# Tuning a helical minibinder against a Cetobacterium SLT domain protein

The target is a transglycosylase SLT domain-containing protein from Cetobacterium: MFSTIFSKDELLETYILKNISNLENAQFIYEDIIRFSSKYEIDPALVVSIIKVESNFNHNAISEKGAIGLMQLMPETAEELQVDPFNVSSNIEAGIRYFSRCLKLNNNDIALALASYNAGHSSVQKYESIPPFTETDNYISEVLKIYTGSFNKKYIFNPVSFQESTFKFGEKDENR

The starting design is a 78-residue, two-helix binder: MRELSEEERRELRRERLEKELAHQQALFPQVNRYFEIRLQRLAEDGASPEEFRAVIEEMREMQATLERNMANIREQLA

Predicted complex (target, then binder):
Amino acid sequence: MFSTIFSKDELLETYILKNISNLENAQFIYEDIIRFSSKYEIDPALVVSIIKVESNFNHNAISEKGAIGLMQLMPETAEELQVDPFNVSSNIEAGIRYFSRCLKLNNNDIALALASYNAGHSSVQKYESIPPFTETDNYISEVLKIYTGSFNKKYIFNPVSFQESTFKFGEKDENR
Amino acid sequence: MRELSEEERRELRRERLEKELAHQQALFPQVNRYFEIRLQRLAEDGASPEEFRAVIEEMREMQATLERNMANIREQLA
Repeated sequence: MFSTIFSKDELLETYILKNISNLENAQFIYEDIIRFSSKYEIDPALVVSIIKVESNFNHNAISEKGAIGLMQLMPETAEELQVDPFNVSSNIEAGIRYFSRCLKLNNNDIALALASYNAGHSSVQKYESIPPFTETDNYISEVLKIYTGSFNKKYIFNPVSFQESTFKFGEKDENR
Repeated sequence: MRELSEEERRELRRERLEKELAHQQALFPQVNRYFEIRLQRLAEDGASPEEFRAVIEEMREMQATLERNMANIREQLA
């Protein structure tokens, strides 16, 4: 008797393939996420959720404030970590490493770690909580929504509903 | 090396499911704490009913998703 239930790794890979049109790039990015998540002991589903919110999987993304790549590393953070933020593999590893530090600083509380990642740990220290920034609240909520809702489902058997999910792409066409 | 017996495969699958259930269970209080912080700030700031409703709906949706995740895992363990 065979099982039709996909493993979590298969769900993660499928999620990435739906978000990156170049198959070879998607496979390299998937492999890097799995490898570096394992190295830093972070759930790769959480890393995928962060990348989705940070860059929509656009490895060329640059924000108005100068955040770079899949995990939106600030140049100052990349310099501190001594990495090239424009290299796709290095960007993923450095982002995961930095988030792992955010988790450790916040006793593995995911919402506080996400606040530290988005707003800086000094802000979390100052307010002794999630800082009262609308951007940071939206960031945490968006990541948690993906993380809780995307990787523990059986409806991988209904792929034809992709239009609604993928056509967010048409509404926000440019990743700038 | 010999392949695993059917009984051994069932036990490994059960162990993975129990681990995933524990993970979902551990997420639940973290999500609740996050929303408690947001609701407390809205109360202290005298936020509008519309602002409260939006955050409460977001909280309920995420709680329902976690409950559904756990129910799905428990069904597979049964």

Interface scores from modelled structures decide each comparison, so poses and outcomes alike are computed, not measured.

On binder helix 1, Leu27 rests on target Tyr147. Binder Tyr34 nestles among target Ala111, Ile130, Ile140 and Leu144, hydrogen bonding to Ser141 and the Asp137 backbone. Nearby, binder Arg38 bonds to Ser141, and Arg41 to the backbone of Ile130 and Pro131. On helix 2, Met62, Thr65 and Leu66 gather around target Thr148.

Each mutant is built from the baseline, the best design so far, and compared with it.

## R16A/Y34H/T65D/E67L

This mutant is far inferior by the score. It has no reliable pose, so its contacts cannot be read. Binder Arg16 and Glu67 had no stable contacts, making the substitutions at interface positions 34 and 65 the likelier causes.

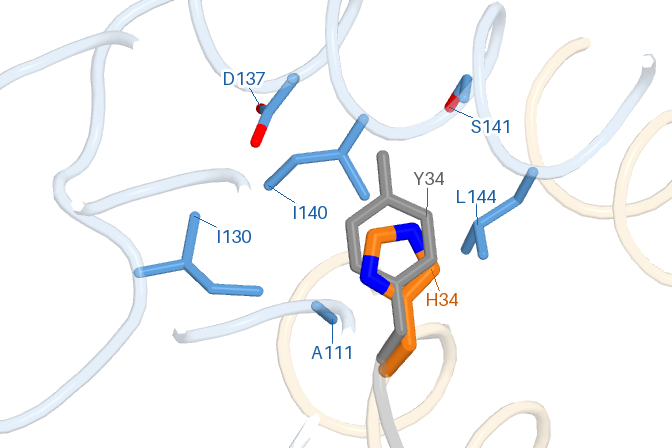
Y34H overlaid on the earlier pose near target Ile130, Ile140 and Leu144, with the old side chain gray, the new one orange and target residues blue. Throughout, dashed lines are the polar contacts of just the one model drawn; only those that persist from model to model count as bonds in the text.

## L27Y

The score rates L27Y far inferior, again without a dependable pose. Leucine lay against target Tyr147, and a larger, more polar ring may fit that spot poorly.

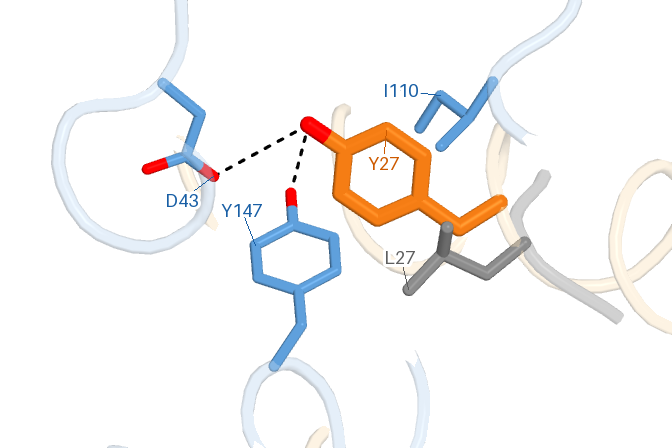
L27Y with target Asp43, Ile110 and Tyr147.

## T65N

T65N is superior by the score and becomes the baseline. Threonine simply leaned on target Thr148, whereas asparagine also hydrogen bonds to it and reaches Gly149. Binder Glu61 gains a salt bridge to target Lys145 too. The longer, polar side chain seems a good match for the threonine hydroxyl and neighboring glycine.

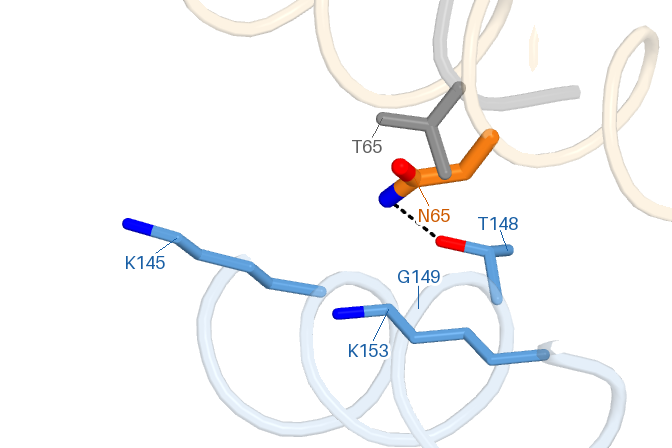
T65N with target Thr148 and Gly149.

## M62S/E75W

Together these prove far inferior by the score. Met62 covered target Ser141, Leu144 and Lys145, but serine only grazes Thr148 in a shifted pose. Trp75 trades a salt bridge with target Lys154 for contact with Phe169 and Lys172. Lost nonpolar packing, lost charge pairing or both could be responsible.

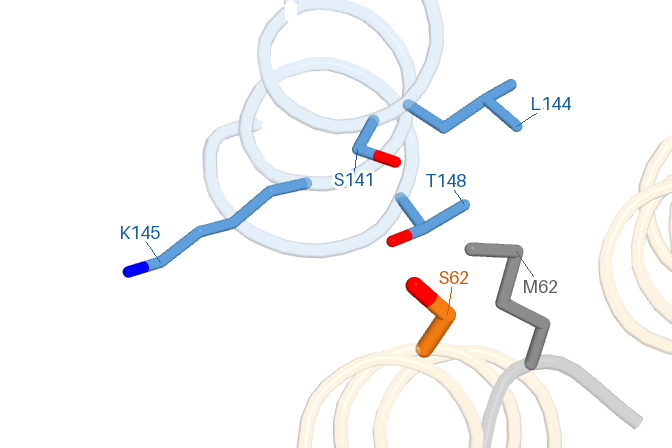
M62S with target Ser141, Leu144, Lys145 and Thr148.

## R13K

R13K is level with the baseline by the score and is not kept. The charge is preserved, and neither side chain makes lasting contact with the target.

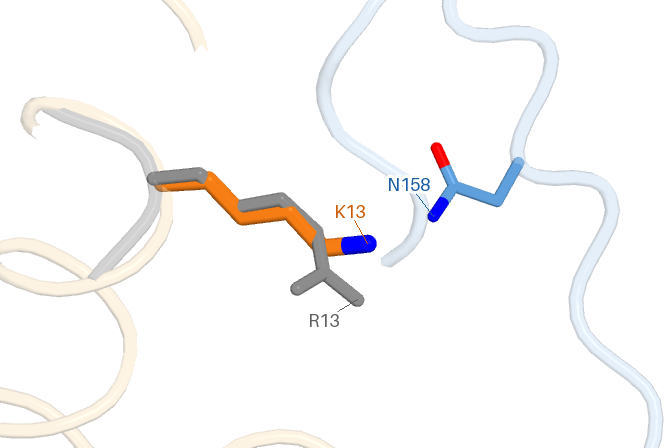
R13K near target Asn158, with the old binder overlaid on the new pose.

## Y34M/R38K

By the score, this pair is far inferior. Met34 still meets target Ile130, Ile140 and Leu144, but loses Ala111 and tyrosine's hydrogen bonds. Lys38 keeps the Ser141 bond while leaving Asp137, and the pose shifts. A flexible chain may fill the pocket less well than a ring, though lysine could share the blame.

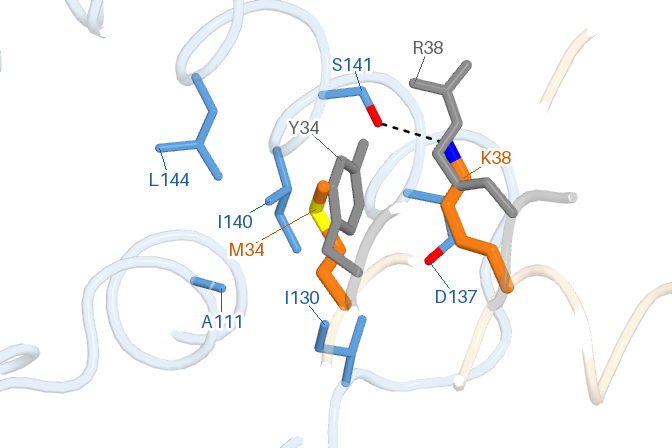
Y34M/R38K with target Ala111, Ile130, Asp137 and Ser141.

## Q30N/Y34V/E58I/E61Q

The mutant comes out far inferior by the score. The binder lands on another surface, around target Ile62, Pro75 and Phe86. It abandons the pocket Tyr34 occupied, along with its polar links to target Ile110, Ser141 and Lys145. No single substitution can be blamed.

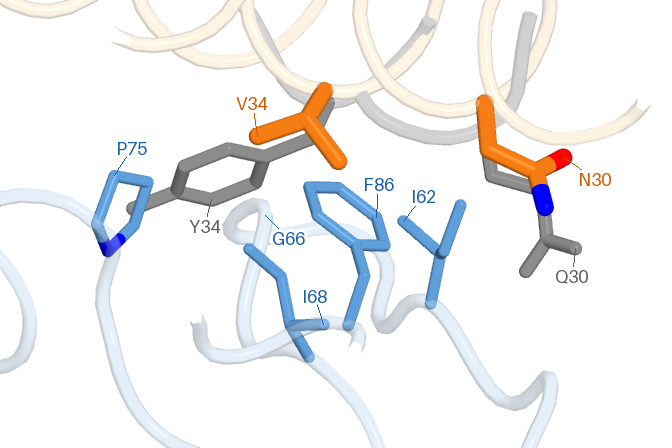
Y34V and Q30N near target Ile62, Pro75 and Phe86, with the old binder overlaid on the new pose.

## R16A/A22E/M62V/N65D

The score is about unchanged, so the baseline stands. Binder positions 16 and 22 contribute little contact. As the pose shifts, Val62 moves to target Thr148, while Asp65 keeps touching Thr148 and Gly149 without asparagine's hydrogen bond. Ala16 and Asp65 are tolerated here, which casts suspicion on Y34H in the first mutant.

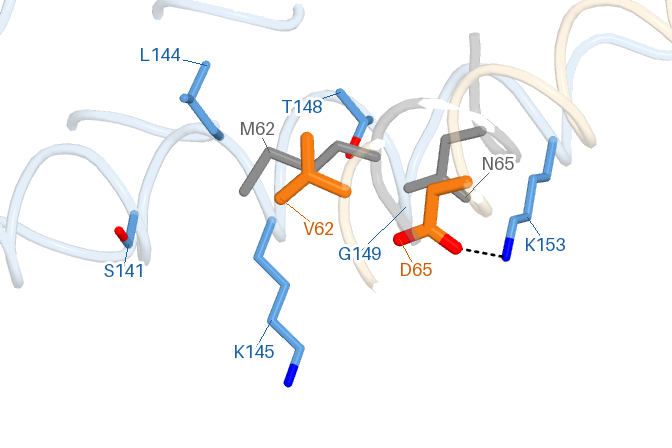
N65D and M62V with target Leu144, Thr148 and Gly149.

## L27Y with Asn65 present

On this baseline, L27Y is inferior by the score. Tyrosine keeps target Tyr147 and adds Ile110, but the binder loses His23's hydrogen bond to Tyr147 and Glu61's salt bridge to Lys145. The extra bulk probably unsettles other contacts.

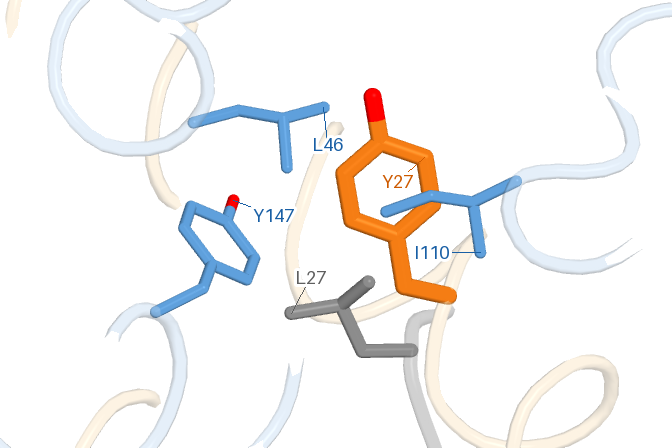
L27Y with target Leu46, Ile110 and Tyr147.

## E20L/L66K

These substitutions give an inferior score. Leu20 removes a like-charge clash with target Asp43, but also the salt bridge to Lys8 and hydrogen bond to Asn152. Lys66 gives up leucine's contact with target Thr148, and the pose shifts. Both positions plausibly now have the wrong polarity for their surroundings.

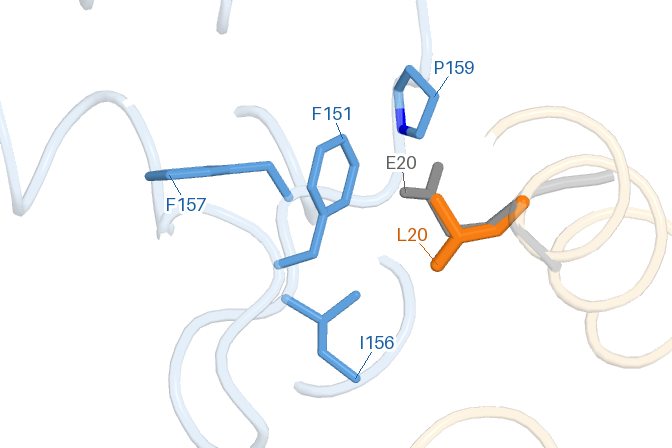
E20L near target Phe151, Ile156 and Phe157, with the old binder overlaid on the new pose.

## R41A/E58Q

R41A/E58Q ranks far inferior by the score. Alanine cannot replace arginine's hydrogen bonds to the target backbone at Ile130 and Pro131, or its contact with Pro132. Gln58 merely brushes Ser141, to which glutamate bonded. Losing the hold on that loop is a likely cost, but the two effects are not separated.

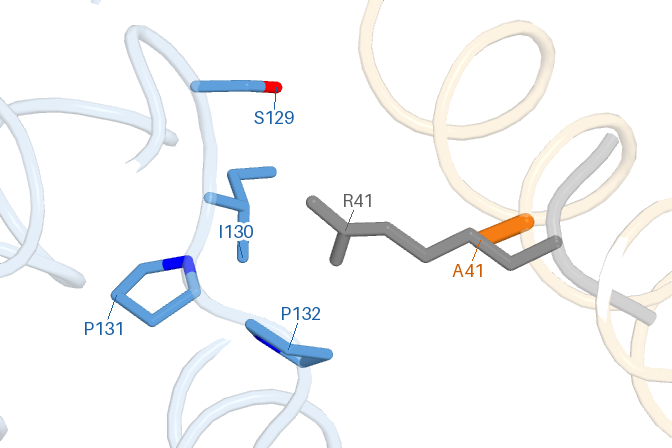
R41A with target Ile130, Pro131 and Pro132.

## Y34L/R41Q/N72D/E75W

The result is far inferior by the score. In a shifted pose, Leu34 loses target Ala111, Leu144 and tyrosine's hydrogen bonds, and Gln41 no longer bonds to the loop backbone. Asp72 takes over the Lys154 salt bridge that Trp75 drops, which apparently cannot offset the losses.

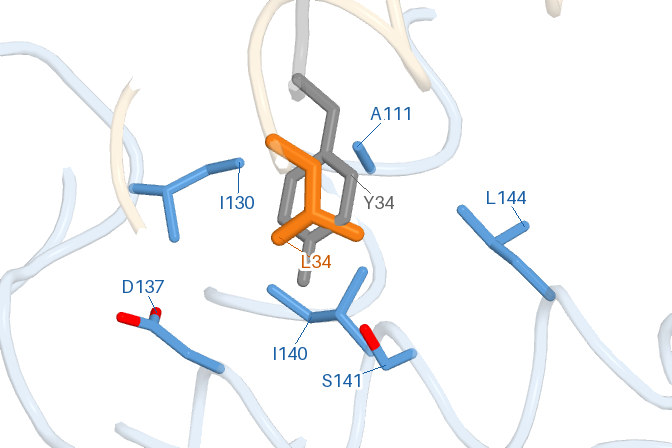
Y34L with target Ala111, Ile130, Ile140 and Leu144.

## R38N

On its own, R38N is far inferior by the score. Arginine lay along target Asp137 and bonded to Ser141, while asparagine holds neither. It is probably too short to reach this rim of the pocket.

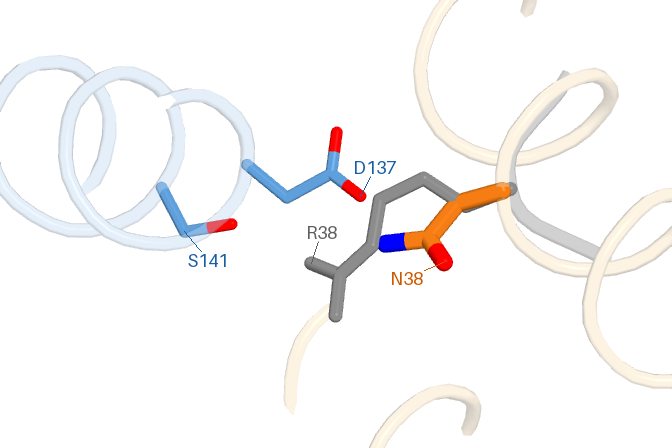
R38N with target Asp137 and Ser141.

## M62V/L66I

This pair is superior by the score and carries forward. Val62 retains target Leu144 and Lys145 but leaves Ser141, and Ile66 stays on Thr148. The pose shifts, bringing binder Val31 onto Leu144 and Glu20 into a salt bridge with Lys153, though Glu61 loses its bridge. These branched nonpolar side chains may let the helices seat better.

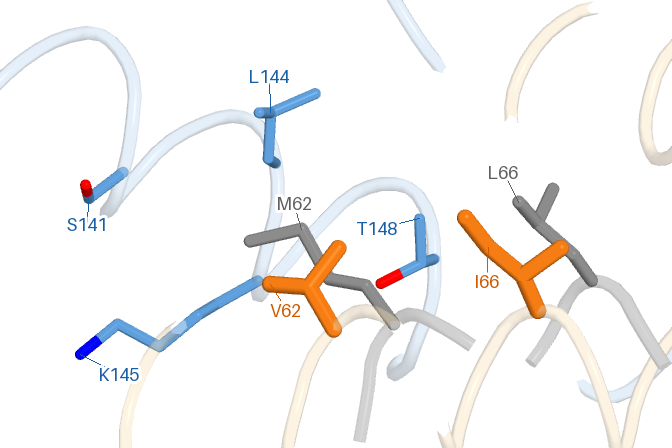
M62V/L66I with target Leu144, Lys145 and Thr148.

## L12T/Y34Q/I37F/R68K

Here the score is far inferior. Gln34 keeps only target Ala111 and Ile130, while Thr12, Phe37 and Lys68 make no stable contacts. The pose shifts, and binder Glu20 and Arg38 lose their salt bridges. Since the other three positions had little or no contact before, a polar, underfilled pocket is the likeliest explanation.

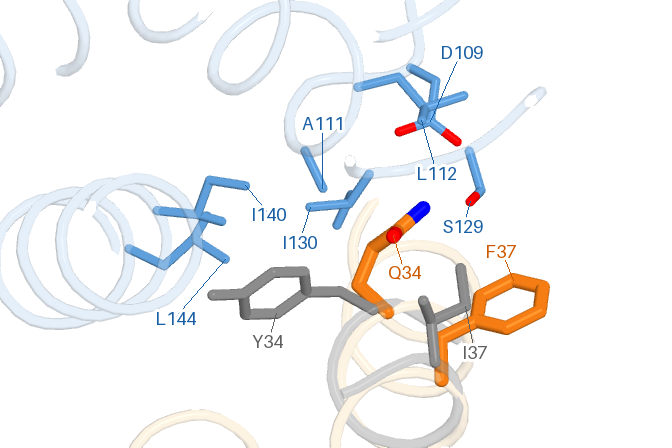
Y34Q and I37F with target Ala111, Ser129, Ile130 and Ile140.

## M1L/Y34F/R38Q/E58D

The combination is superior by the score and is kept. Phe34 sits among target Ala111, Ile130, Asp137, Ile140 and Ser141, so the ring may matter more than tyrosine's hydrogen bonds. Gln38 loses arginine's salt bridge and hydrogen bond but, unlike asparagine, still reaches Asp137. Asp58 exchanges the Ser141 bond for a salt bridge with Lys145, despite nearing the like-charged Glu142. Leu1 touches target Gln163. How the gain divides among them is unknown.

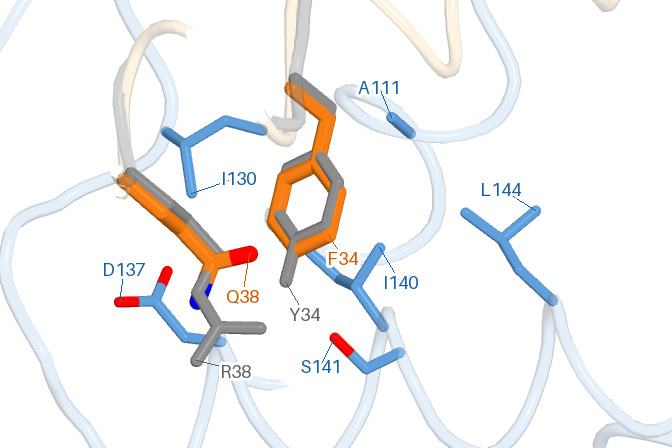
Y34F/R38Q with target Ile130, Asp137, Ile140 and Ser141.

## The final design

The best design carries M1L/Y34F/R38Q/E58D/M62V/N65 in place of Thr65, and L66I: LRELSEEERRELRRERLEKELAHQQALFPQVNRFFEIQLQRLAEDGASPEEFRAVIEDMREVQANIERNMANIREQLA

It is far superior to the start by the score, with a confidently predicted interface. Its N-terminal region also meets target Phe157 and the stretch from Pro159 to Gln163.

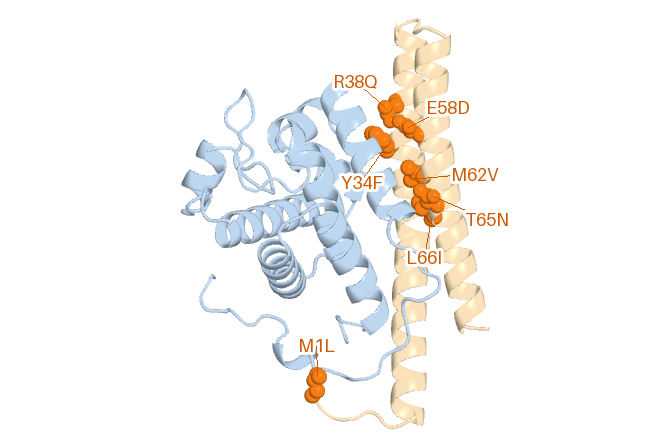
The final complex, with the target pale blue, the binder pale orange and side chains that differ from the start as orange spheres.

## What this target wants

The predictions favor a six-membered aromatic ring at binder position 34, filling the pocket formed by target Ala111, Ile130 and Ile140. Histidine, methionine, valine, leucine and glutamine all appear in much poorer mutants, although always with other substitutions. Beside the pocket, position 38 seems to need enough length to reach target Asp137, and Arg41 is worth keeping for the Ile130–Pro132 loop.

Along the target helix from Leu144 to Gly149, the models prefer leucine over tyrosine at binder position 27, nonpolar residues at 62 and 66, and asparagine over threonine at 65. Acidic residues at binder positions 20 and 58 pair with target Lys153 and Lys145.

For predicted binding, avoid extra bulk at 27, short side chains at 38 and 41, and polar replacements at 34, 62 and 66.